The target is an LTXXQ motif family protein from Flavobacteriaceae.

Target sequence: MKKIVLTLMLFSFALGFSQDDEGTYSKILDKQIEALQLSGDKKDAFVEISEKYFEKIKATRESEVSRMSKFKELKAIQDSKNKEMEALLTESEFETYKELQKENREMMKDRYKQQKKS

Starting nanobody, numbered sequentially rather than by an antibody scheme: EVQLVESGGGVVQPGGSLRLSCVASRITDPPYVKAWYRQTPGNQRDWLATITGEGKENYADSVKGRFTVSRDNAKNTVYLQMNSLRPEDTALYYCRDYFFDYWGQGTLVTVSS

Here is the predicted structure of the unmutated complex.
């Protein structure tokens, strides 16, 4: 009951949680679009796929399932996103996309380590 | 702080070649994805090439076959080899790092006809 209300409030307002998540998501998306040099219909499709899977990830994180179930769901979501992106992007673009995802993971690890030290 | 320093610009005749360098000031940084851009007066910066830390290259159609991007990760340096230069290649050339979102100050290339 409280978690359902909290989910609706977060969905309705997009404050705090959603601003930080959307701010980080928006910066990552902008860097990807620029680094891949996407324009026109390909850019629009890239954005649409990215938004769809961002919402799926949020829903999984907010769900009441076990930690192991969340891990499995997030892995499946990532695999599905990669398949759609591979179909959209050229081979060369997709390899760059994967490198950028690796860099994003390294950036998040570095931020976690700095928070732990402080 | 991370800084990028481009060098190797100069004046060349059409058909000539130049090699540009982009050195990261902190050699110990990981070999993040880098890109080359160029800019003519009154225009936005045009993307030319991207190279990943693992060496995967991408090129704009306008330079494919004439320009080659490469890197030496031991020196944290990225290169742009420019061959068969044309007057329309005259521009200020920039290096960019997407991880830190930094630009260099640019190096000027002039191809005089």
């Amino acid at each position: 009951m409280k978690k359902i209300v909290l989910t609706l409030m977060l969905f309705s307002f997009a404050l705090g949680f959603s601003q930080d998540d959307e701010g980080t998501y928006s910066k990552i998306l902008d860097k990807q679009i620029e680094a891949l040099q996407l324009s026109g219909d390909k850019k629009d499709a890239f954005v649409e796929i990215s938004e769809k899977y961002f919402e799926k990830i949020k829903a999984t994180r907010e769900s009441e399932v076990s930690r192991m179930s969340k891990f499995k769901e997030l892995k499946a979501i990532q695999d599905s996103k990669n398949k759609e992106m591979e179909a959209l992007l050229t081979e060369s673009e997709f390899e760059t996309y994967k490198e950028l995802q690796k860099e994003n993971r390294e950036m998040m690890k570095d931020r976690y380590k700095q928070q732990k030290k402080s | 702080e991370v800084q990028l320093v481009e060098s190797g610009g100069g004046v060349v005749q059409p058909g000539g070649s130049l090699r540009l360098s982009c050195v990261a000031s902190r050699i110990t940084d990981p070999p993040y994805v880098k890109a080359w851009y160029r800019q003519t007066p009154g225009n936005q910066r045009d993307w030319l090439a991207t190279i990943t830390g693992e060496g995967k290259e991408n090129y704009a159609d306008s330079v494919k076959g004439r320009f080659t991007v490469s890197r030496d990760n031991a020196k944290n340096t990225v290169y742009l080899q420019m061959n068969s230069l044309r007057p329309e290649d005259t521009a200020l050339y920039y290096c960019r790092d997407y991880f830190f979102d930094y630009w260099g100050q640019g190096t000027l290339v002039t191809v005089s006809s």

Every structure here is computed rather than measured, as is every verdict on whether a change strengthens, weakens or preserves binding.

The first trial makes E57Q+Y98H in the starting design, and computed binding goes down sharply. The binder's Glu57, in CDR2, has a backbone hydrogen bond with the target's Ser92, while Tyr98, in CDR3, rests against the target's Ala35. Histidine offers a smaller, more polar ring to that methyl group, but the variant cannot be placed reliably, so neither change can be singled out. The starting design remains the running best.

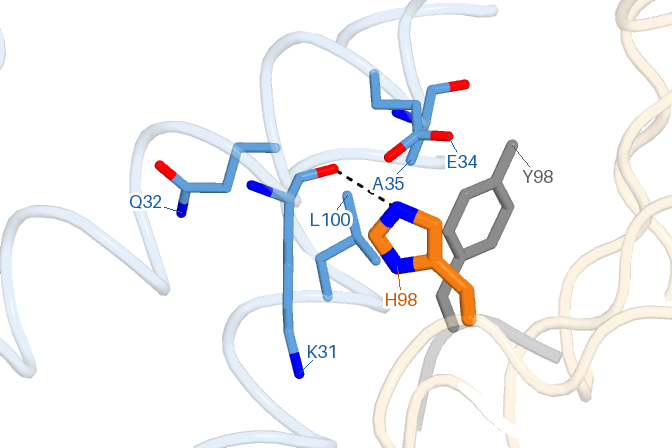
Y98H near the target's Lys31, Glu34 and Ala35, with the old side chain in gray, the new one in orange and target residues in blue. Only one of the repeated predictions is pictured each time, with dashes for its possible hydrogen bonds; a bond that most other predictions lack is treated as absent in the text.

Next comes T52S+N58R, both in CDR2, which scores below the running best. Thr52 lies against the target's Thr96 and Glu99; serine, a methyl group shorter, only grazes Glu99. Asn58 hydrogen-bonds to the target's Ser92 and Thr96, whereas the longer arginine bonds to the backbone of Ala35 and Leu36 and leans on Leu36 and Ser92. The binder's Glu54 also loses its packing against Glu99. The new contacts apparently do not repay the ones given up.

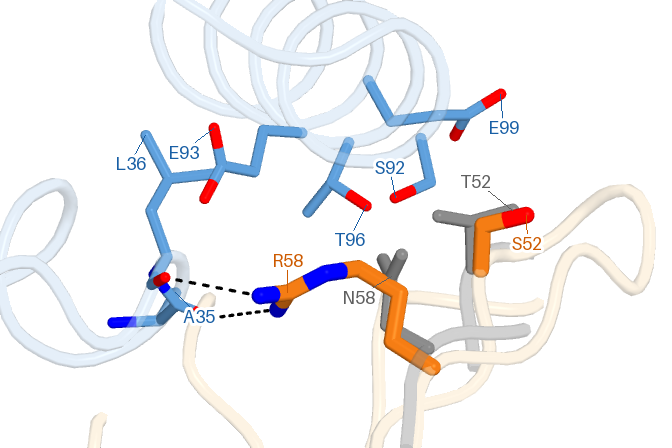
N58R and T52S with the target's Ala35, Leu36, Ser92, Thr96 and Glu99.

With Y32G+T52V+G53R+F99L, the modelled interaction gets much weaker. In the running best, Tyr32 of CDR1 and Phe99 of CDR3 both cover the target's Glu103, while Thr52 and Gly53 sit by the target's Glu99. The changes remove two rings and the threonine hydroxyl, and put a long side chain where there was none. No dependable pose emerges to show which matters.

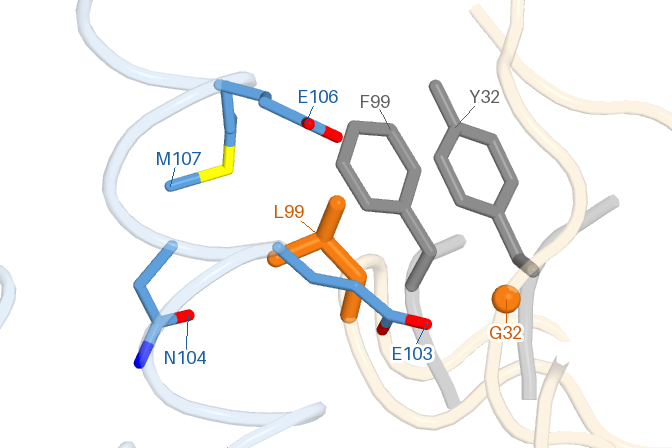
F99L and Y32G beside the target's Glu103, Asn104, Glu106 and Met107.

Y32D+Y98F makes predicted affinity fall steeply. Aspartate puts a negative charge where Tyr32 meets the target's Glu103, so repulsion is plausible. Phenylalanine keeps the ring that lies on the target's Ala35 and drops only the hydroxyl. That looks the milder change, but the two are not separated and the variant's placement is uncertain.

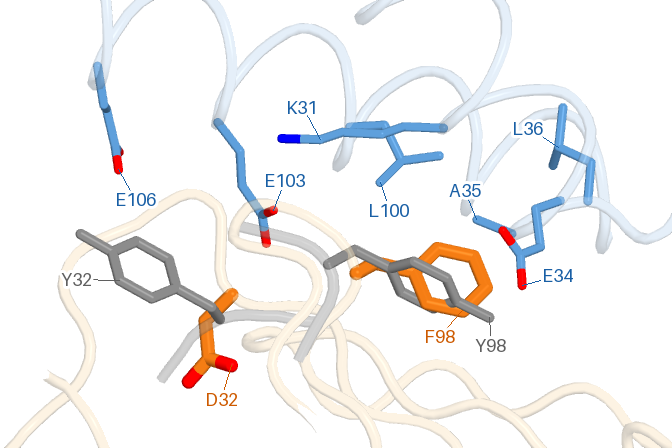
Y98F and Y32D, laid onto the earlier design's pose, with the target's Glu34, Ala35, Glu103 and Glu106.

The pair T52Y+N58S is far inferior by the score. Tyrosine is much bulkier than the threonine that fits against the target's Thr96 and Glu99, and serine may be too short to reproduce the bonds from the binder's Asn58 to the target's Ser92 and Thr96. Either could unseat CDR2, although the model gives no trustworthy arrangement to confirm it.

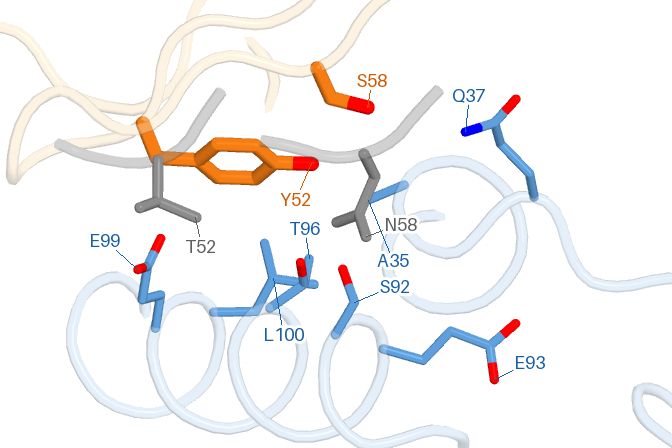
T52Y and N58S among the target's Ser92, Glu93, Thr96 and Glu99.

For T50V+N58R+R96Y+Y98M, computed binding goes down a long way. Thr50 of CDR2 only brushes the target's Ala35, but Arg96 of CDR3 forms a salt bridge with the target's Glu34, which tyrosine cannot replace. The binder also gives up Asn58 and the Tyr98 ring. With so much altered and no settled pose, the loss belongs to the set.

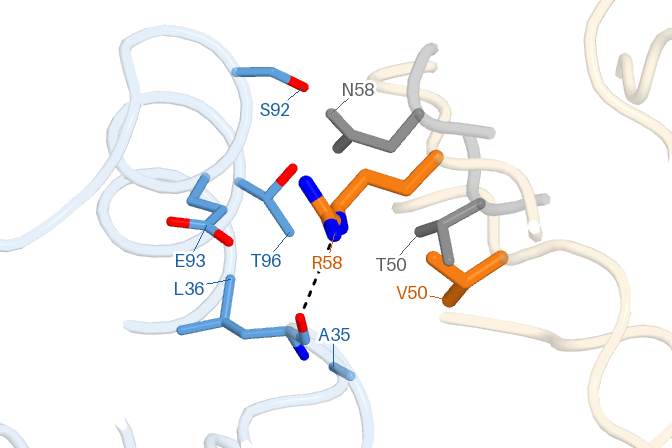
N58R and T50V next to the target's Ala35, Leu36, Ser92 and Thr96.

Y32H on its own scores about level with the running best. Histidine lies against the target's Glu103 just as tyrosine does, which suggests that a smaller ring is enough here and that the phenolic hydroxyl adds little. The change is not carried forward from this trial.

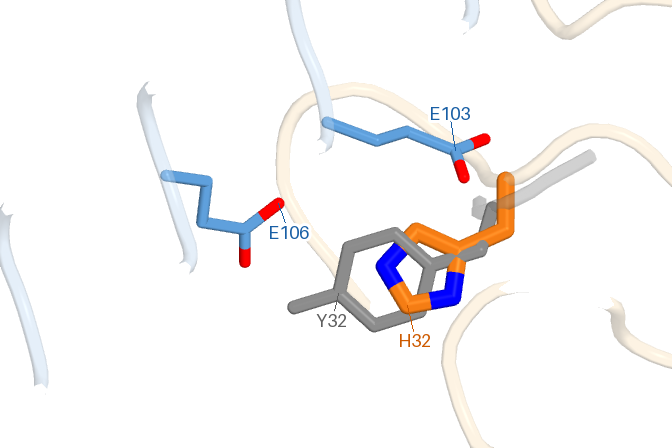
Y32H alongside the target's Glu103 and Glu106.

The combination Y32L+E54Y+Y98R+F99L scores far below the running best. It replaces the aromatic side chains that meet the target's Ala35, Glu103 and Met107, and removes the salt bridge between Glu54 of CDR2 and the target's Lys102. What the new residues do instead is unclear, because the model cannot position this variant with confidence.

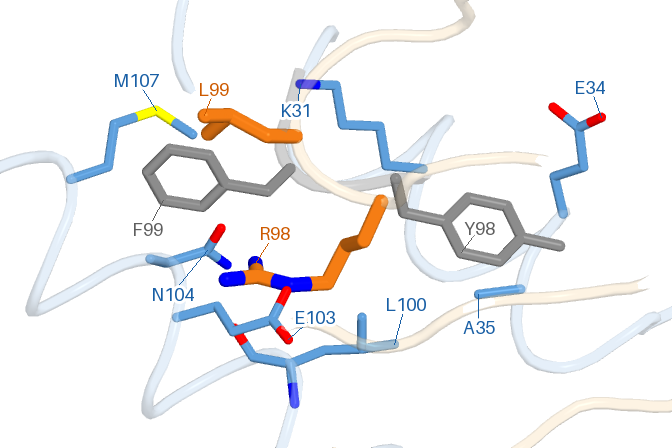
Y98R and F99L, superimposed on the earlier design's pose, with the target's Glu34, Ala35, Glu103 and Met107.

After the single change N58E, the modelled interaction is much weaker. The amide of Asn58 can both donate and accept hydrogen bonds, which suits the target's Ser92 and Thr96. Glutamate is longer, can only accept, and brings a negative charge toward a helix that already carries Glu93 and Glu95. Without a reliable pose that explanation is an inference, but here the loss does trace to one position.

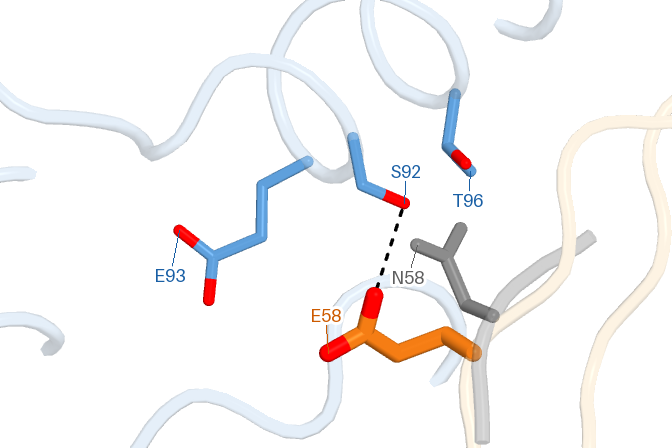
N58E with the target's Ser92, Glu93 and Thr96.

Y32M+R96F follows, and predicted affinity falls a long way. Methionine puts a flexible chain in place of the ring on the target's Glu103, and phenylalanine cannot pair with the target's Glu34 as Arg96 does. Losing that salt bridge is a reasonable suspect, though it is not isolated and no convincing complex is predicted.

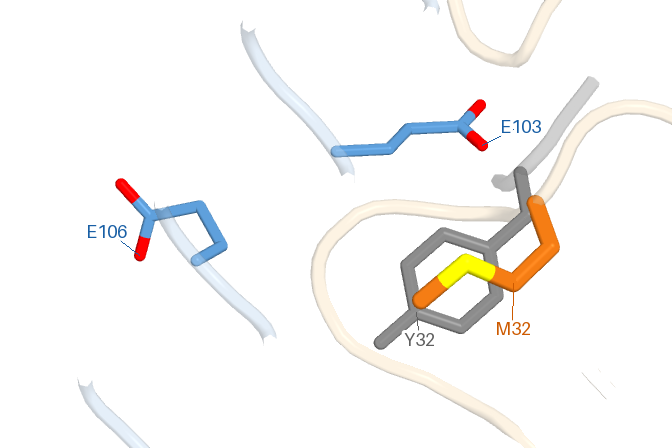
Y32M near the target's Glu103 and Glu106.

Y32D+N58G+Y98V+F99A is greatly inferior by the score. Three aromatic residues become small ones, the side chain that bonds to the target's Ser92 and Thr96 disappears, and an acid again arrives by the target's Glu103. The binder finds no well-defined position, perhaps because too much of its contact surface goes at once.

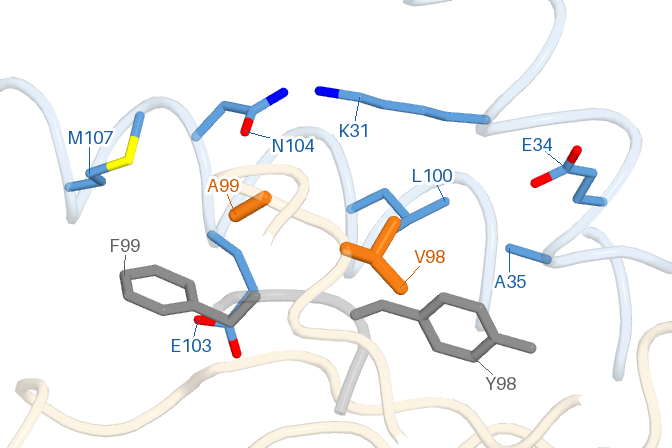
Y98V and F99A beside the target's Glu34, Ala35, Glu103 and Met107.

With E54K+F100Y, computed binding goes up, and the variant becomes the running best. The binder's Glu54 pairs with the target's Lys102 but also sits close to the like charge of Glu99. Lysine gives up the salt bridge, removes that repulsion, keeps the packing and gains a backbone hydrogen bond with Glu99; the binder's Thr52 now bonds to Glu99 too. In CDR3, neither Phe100 nor Tyr100 holds a steady contact. The contacts point toward position 54, but the changes are not tested apart.

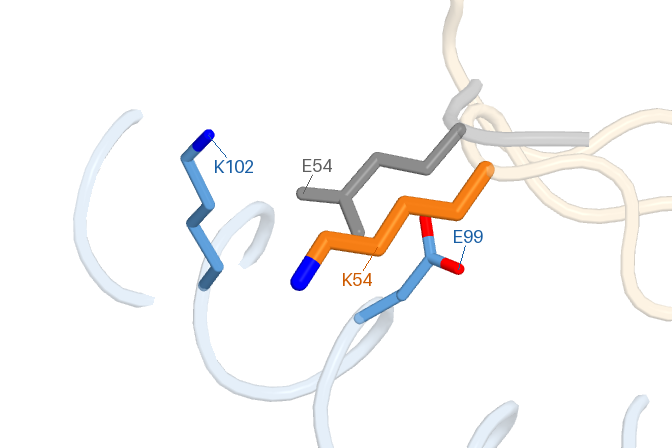
E54K with the target's Glu99 and Lys102.

Adding K56V makes the modelled interaction stronger, and it too is kept. By now Lys56, in CDR2, touches only the target's Ser92, whereas valine lies against both Ser92 and Glu95. A lysine might seem the natural partner for this acidic helix, but a compact, branched side chain appears to fit better here, perhaps because it has less flexibility to lose.

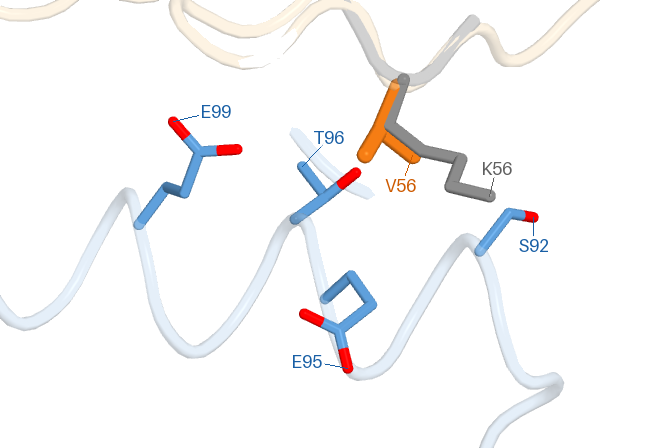
K56V among the target's Ser92, Glu95, Thr96 and Glu99.

On that background, Y32K+T52L+K54M+R96D scores far below the running best. Leucine lacks the hydroxyl that Thr52 offers the target's Glu99, methionine removes the positive charge nearby, and aspartate would face the target's Glu34 with a like charge where Arg96 makes a salt bridge. The ring on the target's Glu103 goes as well. All are plausible costs, but the pose is too uncertain to choose among them.

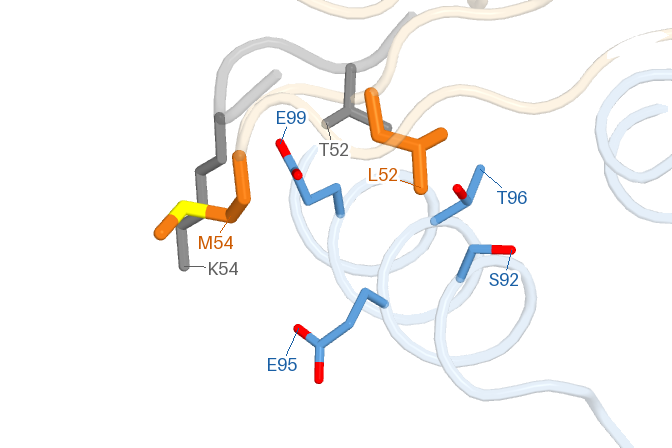
T52L and K54M, placed on the earlier design's pose, with the target's Ser92, Glu95, Thr96 and Glu99.

With Y32H+G53S+E57A+F99V, predicted affinity rises, and all four changes enter the running best. His32 stays on the target's Glu103. Ser53 keeps glycine's backbone hydrogen bond with the target's Glu99 and adds one through its side chain. Ala57 gives up only a marginal touch on the target's Ser92. Val99 retains the target's Glu103 and Met107, exchanging Glu106 for Asn104.

The effects spread further. Arg26 of CDR1 gains a salt bridge with the target's Asp110, and the binder's Tyr98 now also meets the target's Glu34. Against that, the binder's Asp97 comes near the like charge of Glu103, Thr52 and Lys54 lose their hydrogen bonds with Glu99, and Lys54 loses its packing there. The gain may reflect a small resettling of the whole interface, and no single change can claim it.

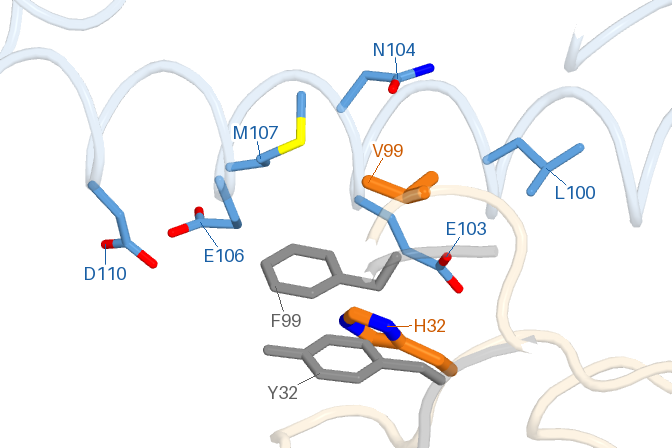
F99V and Y32H with the target's Glu103, Asn104, Glu106, Met107 and Asp110.

H32Y+S53N is inferior to the running best by the score. Tyrosine still covers the target's Glu103, but Asn53 merely rests against the target's Glu99, without serine's hydrogen bonds. The binder also loses the Arg26 salt bridge to Asp110, the hydrogen bond from framework Tyr37 to the target's Glu34, and the packing of Thr52 on Glu99. Since tyrosine and histidine were interchangeable earlier, position 53 is the likelier cause, though that comparison was made on a different background.

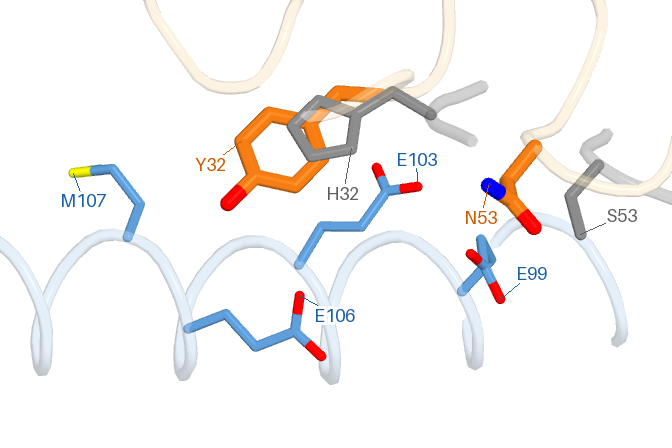
H32Y and S53N near the target's Glu99, Glu103, Glu106 and Met107.

Under T52S+Y100L, computed binding goes down. Serine only skims the target's Glu95, Thr96 and Glu99, where threonine sits snugly against the last two. The binder's Tyr100, which in the running best has come to lie on the target's Met107, gives way to a leucine with no lasting contact, and the binder's Arg26 loses its salt bridge. Both changes thin the packing, so either or both may be responsible.

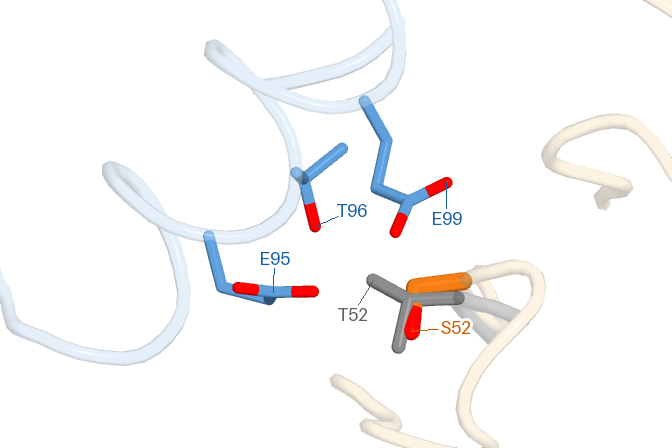
T52S beside the target's Glu95, Thr96 and Glu99.

K54Q+Y98D leaves the modelled interaction much weaker. Position 54 hardly reaches the target's Glu99 with either side chain. Asp98 still touches the target's Ala35 but loses tyrosine's contact with Glu34, and brings a negative charge near that acid. The binder's Arg26 salt bridge, Tyr37 hydrogen bond and Thr52 packing on Glu99 all go. New contacts from its Val56, Asn58 and Val99, to the target's Glu95, Thr96 and Lys31 respectively, evidently do not compensate. Y98D is the more plausible cause, without being isolated.

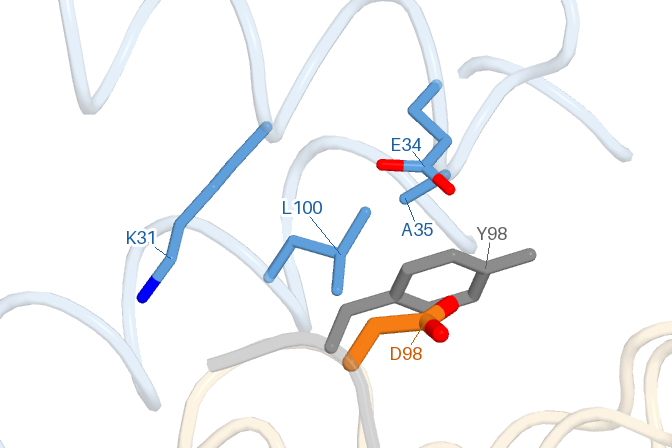
Y98D with the target's Lys31, Glu34, Ala35 and Leu100.

The best design overall therefore carries Y32H+G53S+E54K+K56V+E57A+F99V+F100Y. Its predicted affinity is far above that of the start, and its interface is modelled with moderate confidence.

Final sequence: EVQLVESGGGVVQPGGSLRLSCVASRITDPPHVKAWYRQTPGNQRDWLATITSKGVANYADSVKGRFTVSRDNAKNTVYLQMNSLRPEDTALYYCRDYVYDYWGQGTLVTVSS

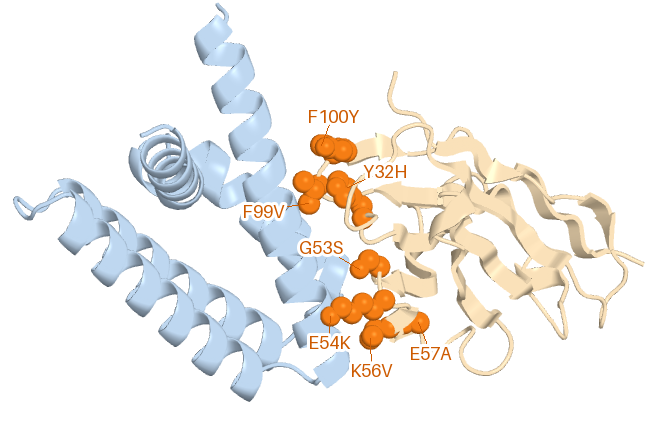
The whole final complex, with the target in pale blue, the binder in pale orange and the side chains that differ from the start as orange spheres.

Along the target's acidic helix from Ser92 to Asp110, the predictions favor a CDR2 of mostly compact side chains, several able to donate hydrogen bonds. The binder's Thr52 fits against Thr96 and Glu99, Ser53 bonds to Glu99, and Val56 and Asn58 meet Ser92. Valine over lysine at 56 and asparagine over glutamate at 58 are the best-supported choices, since each comparison was made alone. Lysine over glutamate at 54 is favored as part of a pair.

Farther along that helix, the predictions favor a ring at binder position 32, either histidine or tyrosine, joining Val33 against the target's Glu103. The binder's Val99 and Tyr100 offer nonpolar surface to the target's Met107, so position 99 need not be aromatic, and its Arg26 pairs with the target's Asp110. On the other helix, the target's Glu34 is held by the charge of Arg96, the hydroxyl of Tyr37 and the ring of Tyr98, while the binder's Asp101 pairs with Lys31 and its Trp47 rests on the nearby loop residue Gln37.

The predictions disfavor new acidic residues at binder positions 32, 58, 96 and 98, and every variant that replaces Thr52, Asn58, Arg96 or Tyr98, although most of that evidence comes from combined changes. What they favor is keeping those four residues and meeting the target's glutamates with close packing, hydrogen-bond donors and well-placed positive charge.